# Exploring a minibinder's interface with jujube polyubiquitin-B-like protein

The starting design was an 81-residue minibinder that laid two helices against a polyubiquitin-B-like sequence from Ziziphus jujuba. All structures and binding effects here are model predictions and should not be taken as experimental findings.

Target: MAASIIKLWITGSKIPFEVDAIGPMTFQQVKEKIRNAVNVEPERQNLYYNEVKMQDEHQVRQCVLDFFGYIELRVTPLPENAKVTVLCKARNRDVEAISIRETDTVESLRSKLSMTWGIPMEKIVLHRCGSHMEDDFPLSDYYVCEGAQVNVSITPSSPR

Starting design: DDEADRRFARQERGARARYAVLRARLRRLLARAAGGDPEILRAIAEVQRQMEEVLAAFGKVFRTYMKGRHDRRHLAAKRQQ

Folding the sequences together gives this model.
Amino acid sequence: MAASIIKLWITGSKIPFEVDAIGPMTFQQVKEKIRNAVNVEPERQNLYYNEVKMQDEHQVRQCVLDFFGYIELRVTPLPENAKVTVLCKARNRDVEAISIRETDTVESLRSKLSMTWGIPMEKIVLHRCGSHMEDDFPLSDYYVCEGAQVNVSITPSSPR
Amino acid sequence: DDEADRRFARQERGARARYAVLRARLRRLLARAAGGDPEILRAIAEVQRQMEEVLAAFGKVFRTYMKGRHDRRHLAAKRQQ
């Protein structure tokens, strides 16, 4: 008897996503799938279903009784002023390792890249996990954590 | 935003209903698949494709709605400081 797929729709950020689960899967195993998707360590993951925190050893079927459900991911913040290394990759450039706080804004990361590469900020566009990153939001809203890859697009020059 | 919430609820109910119908059809086809009948196998593949389409379409709705809700919560939190 094959277990049916349960879609877990992960909320709580600017990058909503899904993971496939089955009823016997534990929430620890769900956390590992989330690590593979967005690089957040399981120890920092707090999963909530209907405002109730899920226990690692519990099975998905004990809480999610339908073929899909919503899980809110709340990420434990790093200590104040801790920095992470973000791997910024642009076409035709080596990966640039940028040290920054998860609580810094997307604008701050664009500014650091602008200064490092000598490129005007307006030409730099950032994506995380395929989603465009908006300036007003903290990097943590895009799962920009230790070792996270940020894709950088640089627009061509336009005469003025 | 109350209208956005109501629209999302309708879209969710619709997606759940369509998926449940397809899942029931798939279960019945799988019960008949043991003989390797090519027509049954083709029907299984088609139902599976339709199920994936339902989830993909709803996934777009979900991502758009949840980003909007997150944005509204972010703006509300900024105003309360």

The binder's first helix lay along target residues D66, F67, F68 and Y70. Its second crossed the target's strands around W9 and T11, passed P16, and reached the loop carrying D136 and F137. Each mutant below carried changes to the binder and was compared with the current lead, initially this design.

## L55H and F62W

Against the starting design, L55H with F62W was predicted to give a poorer binder. On the second helix, L55 had rested against target K7, and F62 had nestled among target W9, T11, P16 and Y70. Histidine is more polar than leucine and tryptophan bulkier than phenylalanine, so either might have spoiled the fit, but the mutant could not be placed reliably.

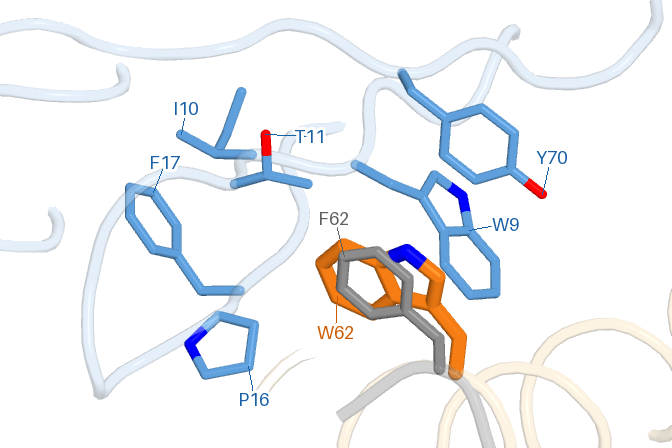
F62W near target W9, T11, P16 and Y70, with the old side chain gray, the new one orange and target residues blue. Here and below, any dashes link polar atoms that lie close in one sampled model; only those that persist from model to model count as bonds in the text.

## F58W and D71P

Consider F58W with D71P, which worsened predicted binding. Both lay on the second helix, where F58 had touched target W9 and F68, and D71 had formed a salt bridge with target K14. Proline removes that charge and tends to disrupt helices, while tryptophan needs extra room. With no dependable model of the complex, the cause stayed open.

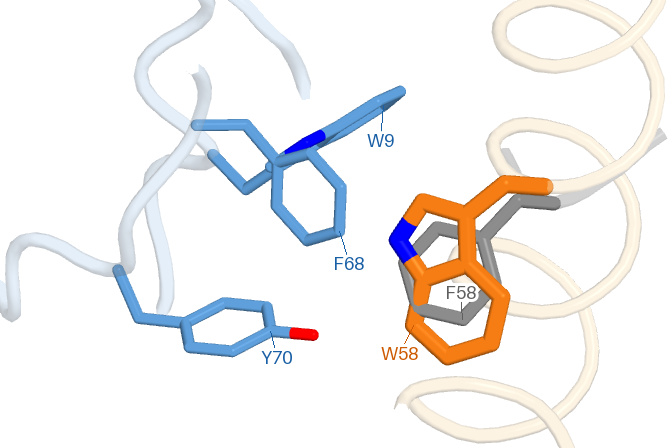
F58W beside target W9, F68 and Y70.

## R16H and M66Y

Relative to the starting design, R16H with M66Y made a far better predicted binder. On the first helix, H16 stayed against target F67 and F68 but gave up arginine's salt bridge to D66 and hydrogen bond to the F68 backbone. On the second, Y66 kept methionine's contacts with target T11 and P16 and also reached Y70, while binder F62 gained target F17.

Fuller aromatic packing may have outweighed the lost polar contacts, though neither change was tested alone. This mutant became the current lead.

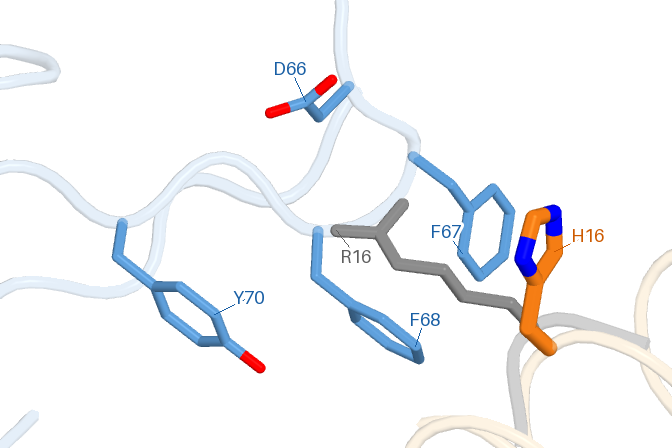
R16H beside target D66, F67, F68 and Y70.

## E12Y and R63M

With E12Y and R63M, the modelled interaction was strongly disfavoured. E12, on the first helix, had hydrogen-bonded to target Y70 and touched F68. R63, on the second, had lain against target P16 and formed a salt bridge with E18. Both changes removed a charged group with a polar partner, a plausible cost, although the mutant's placement was too uncertain to confirm it.

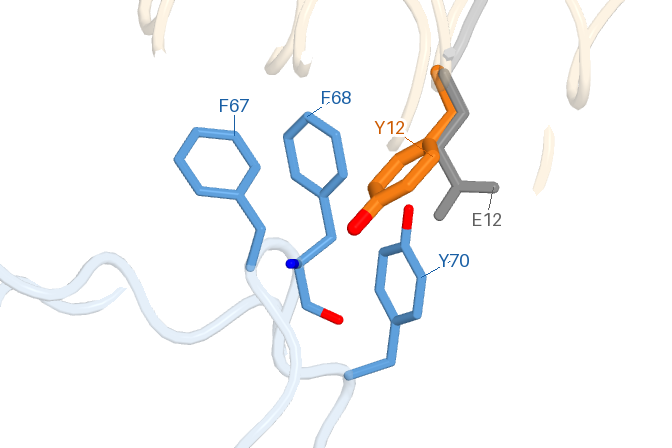
E12Y, laid onto the earlier design's pose, near target F67, F68 and Y70.

## A20S and Q48E

I'd call A20S with Q48E a winner for predicted binding. Neither position 20 on the first helix nor position 48 on the second touched the target consistently, before or after, so the contacts did not explain the gain. Both changes were carried forward in the current lead.

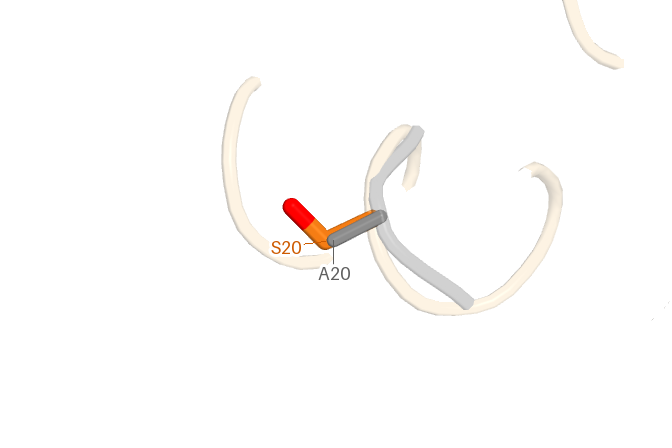
A20S, with no target residue close enough to be drawn.

## R63L and H74T

Predicted affinity after R63L and H74T stood far below that of the current lead. Leucine still touched target P16 but could not form the salt bridge to E18. Toward the end of the second helix, threonine still touched target F137 but lacked the hydrogen bond that H74 made to D136 in the lead. Keeping nonpolar contact was apparently not enough, and binder R73 also lost a salt bridge to target E72.

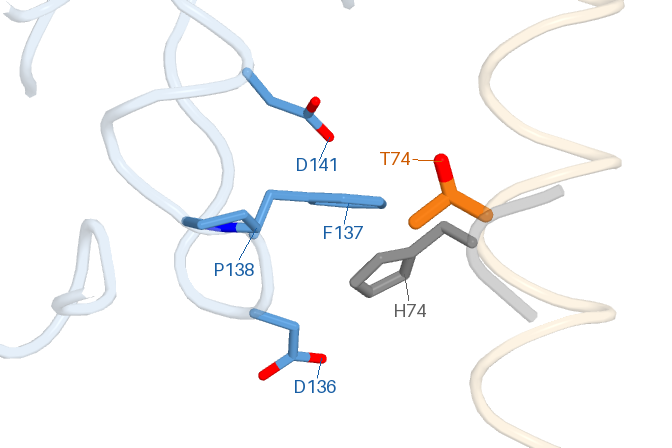
H74T beside target D136, F137, P138 and D141.

## R63Y and H74Y

Against the current lead, R63Y with H74Y was predicted to give a far poorer binder. No trustworthy binding arrangement emerged. Tyrosine could not reproduce arginine's charge pairing with target E18, and it put a larger ring beside target D136 and F137. Methionine, leucine and tyrosine at position 63 had now all appeared in heavy losses, suggesting that the arginine mattered.

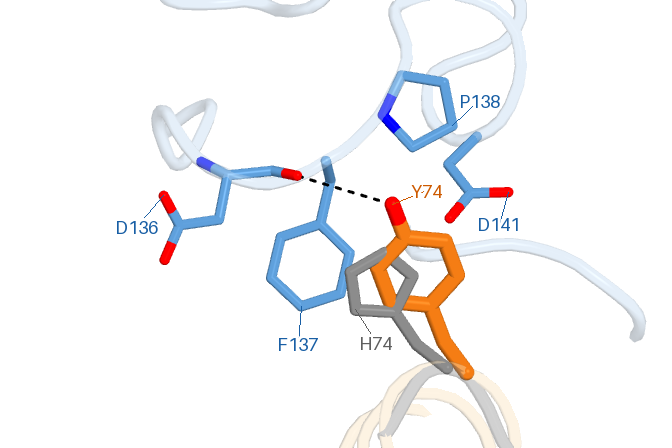
H74Y beside target D136, F137, P138 and D141.

## R27Q and I40T

Consider R27Q with I40T, which left predicted binding about the same. Position 27 on the first helix and position 40 on the second had no persistent target contact in either design, consistent with the neutral result. Neither change was kept.

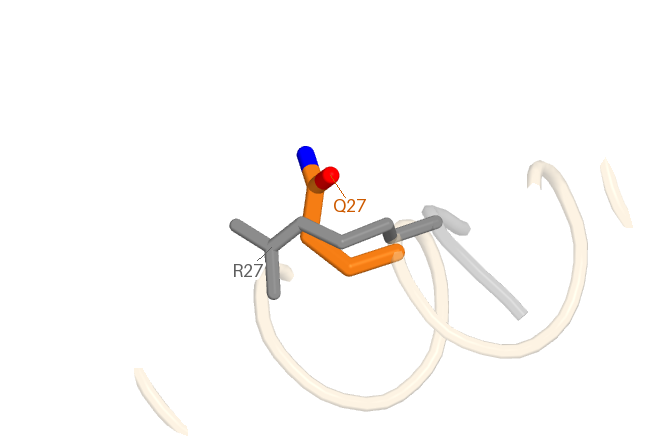
R27Q, with no target residue near enough to be drawn.

## D71E and H74Y

Relative to the current lead, D71E with H74Y made a better predicted binder. The longer glutamate preserved the salt bridge to target K14 and added contact with F137, despite lying near the like-charged E134. Y74 gave up the hydrogen bond to target D136 but spread across F137 and P138, surfaces well suited to an aromatic ring. On the first helix, H16 gained a hydrogen bond to target D66.

This mutant became the current lead. Its tolerance of H74Y pointed toward R63Y as the likelier problem in the earlier pairing, although D71E might have compensated here.

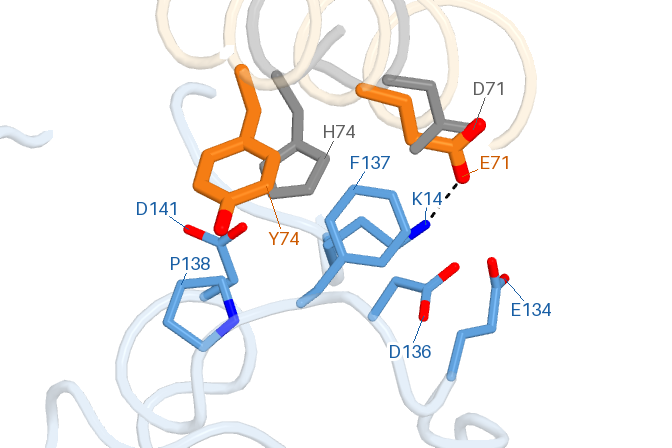
D71E and H74Y among target K14, E134, D136, F137, P138 and D141.

## F8P and E12K

With F8P and E12K, the modelled interaction was strongly disfavoured. F8 had only grazed target Y70, but proline could have distorted the first helix. Lysine reversed the charge at position 12 and could not accept a hydrogen bond from target Y70 as glutamate can. The mutant had no reliable placement, so both explanations remained inferences.

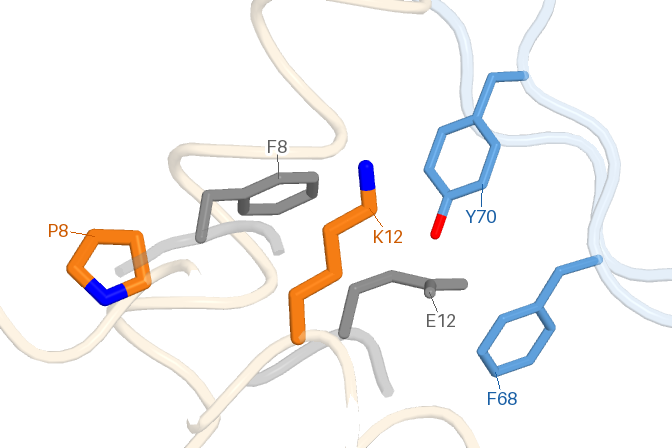
F8P and E12K, laid onto the earlier design's pose, near target F68 and Y70.

## R23M and Y66G

I'd call R23M with Y66G a heavy loser for predicted binding. In the lead, R23 on the first helix hydrogen-bonded to the backbone of target A3 and I5 and touched A3 and F67. Methionine held none of these contacts. Glycine stripped away the ring that had covered target T11, P16 and Y70, leaving only glancing contact with S13 and P16. Both helices thus lost some grip, which probably explained the large drop.

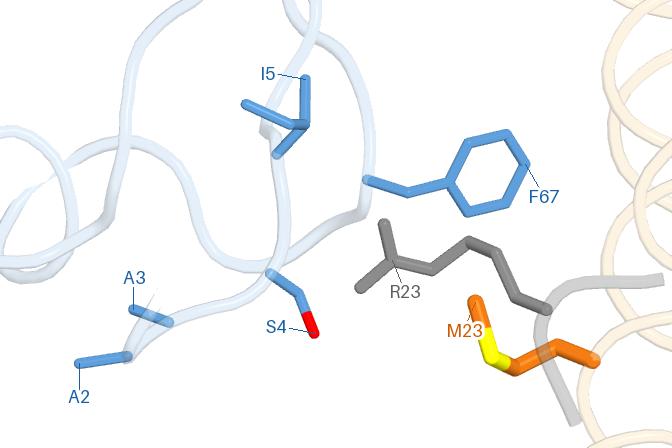
R23M near target A2, A3, S4, I5 and F67.

## E12D and F62A

Predicted affinity after E12D and F62A stood far below that of the current lead. Aspartate retained the hydrogen bond to target Y70. Alanine, however, vacated the space among target W9, T11, P16 and F17 and scarcely reached Y70. Binder R23 also lost its hydrogen bonds to the target backbone. The missing ring was the likelier cause, though the pairing did not isolate it.

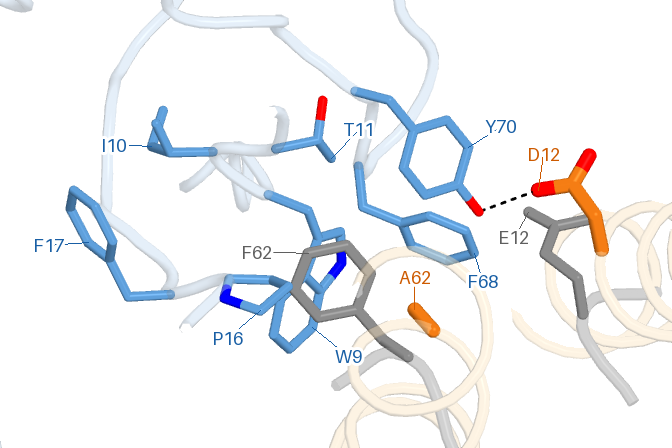
F62A and E12D with target W9, T11, P16, F17, F68 and Y70.

## R23Y and K67E

Against the current lead, R23Y with K67E was predicted to give a poorer binder. Y23 touched target S4 and F67 but lost the backbone hydrogen bonds, and binder L26 lost contact with target A2 and A3.

On the second helix, K67 had formed a salt bridge with target E134 while lying near the like-charged K14. Glutamate reversed this, pairing with K14 but sitting near E134. Since that traded one attraction and repulsion for another, the loss of R23 seemed the more likely cost.

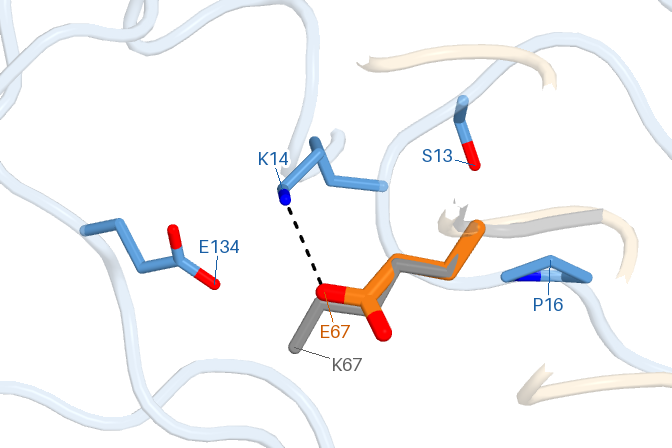
K67E beside target S13, K14, P16 and E134.

## S20Y and R23D

Consider S20Y with R23D, which worsened predicted binding. S20 had by now come into contact with target F67, and tyrosine found no additional partner. D23 also touched F67, but aspartate cannot donate hydrogen bonds as arginine does, and those to the backbone of target A3 and I5 disappeared. Binder L26 and R27 lost their hold on the target's N-terminus too, suggesting that R23 helped secure this region.

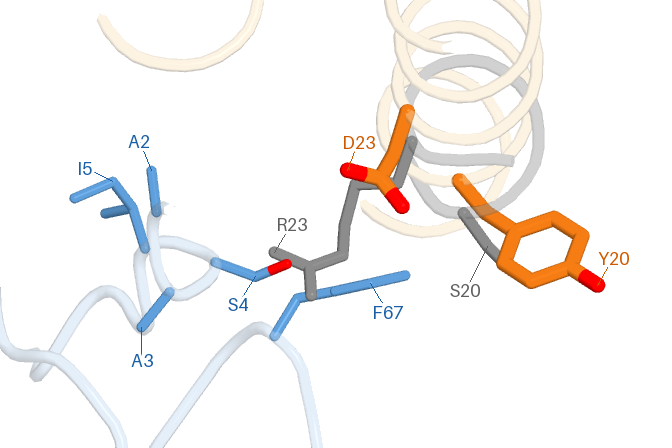
S20Y and R23D near target A2, A3, S4, I5 and F67.

## E12Q and K67Y

Relative to the current lead, E12Q with K67Y made a far poorer predicted binder. Glutamine can still hydrogen-bond, but it lacks the charge that may have strengthened the bond to target Y70. Tyrosine removed the charge that paired with target E134 and added bulk beside K14 and P16. No convincing complex emerged to distinguish these effects.

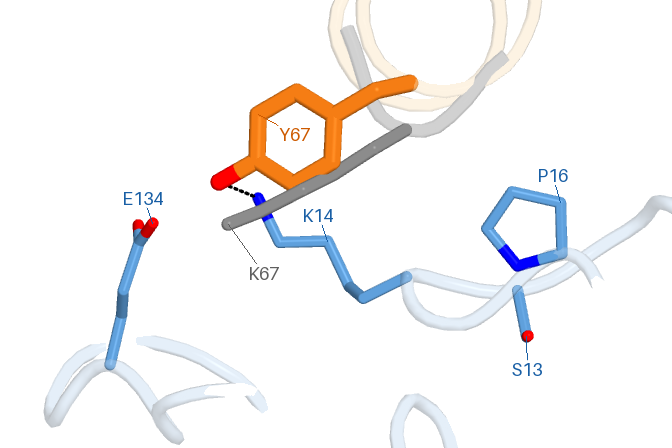
K67Y beside target S13, K14, P16 and E134.

## The resulting design

The best design was the lead established by D71E and H74Y, which also carried R16H, M66Y, A20S and Q48E. It had a confidently modelled interface and was predicted to bind far better than the start.

Final design: DDEADRRFARQERGAHARYSVLRARLRRLLARAAGGDPEILRAIAEVERQMEEVLAAFGKVFRTYYKGRHERRYLAAKRQQ

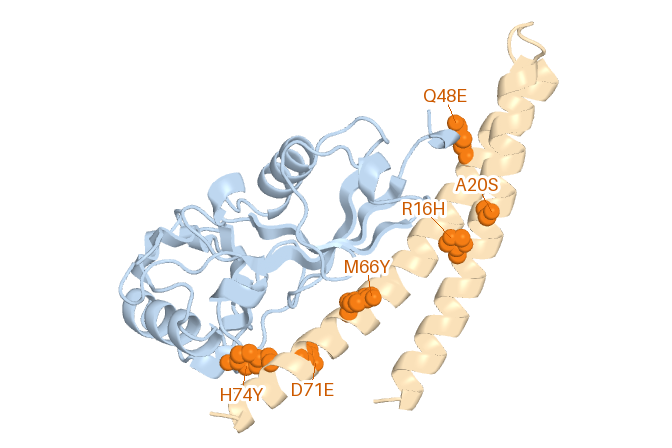
The whole final complex, with the target pale blue, the binder pale orange and side chains that differ from the start as orange spheres.

## What this target wants from a binder

Because changes came in pairs, preferences at single positions are inferences. The predictions favoured an aromatic centre on the second helix, with binder F58, F62 and Y66, flanked by L55, covering the target surface around W9, T11, P16, F68 and Y70. Farther along, they favoured binder Y74 against target F137 and P138, with binder H70 hydrogen-bonding to target G12 and D141.

Around that centre, they favoured matched charges: binder R63 for target E18, binder K67 for target E134, and binder E71 for target K14. On the first helix, the preferred set was glutamate at 12 for target Y70, histidine at 16 and tyrosine at 19 against target F67 and F68, and arginine at 23 donating hydrogen bonds to the target's N-terminal backbone.

The predictions argued against shrinking the rings at binder positions 62 and 66, enlarging 58 or 62 to tryptophan, putting proline in the helices, or replacing E12, R23 or R63.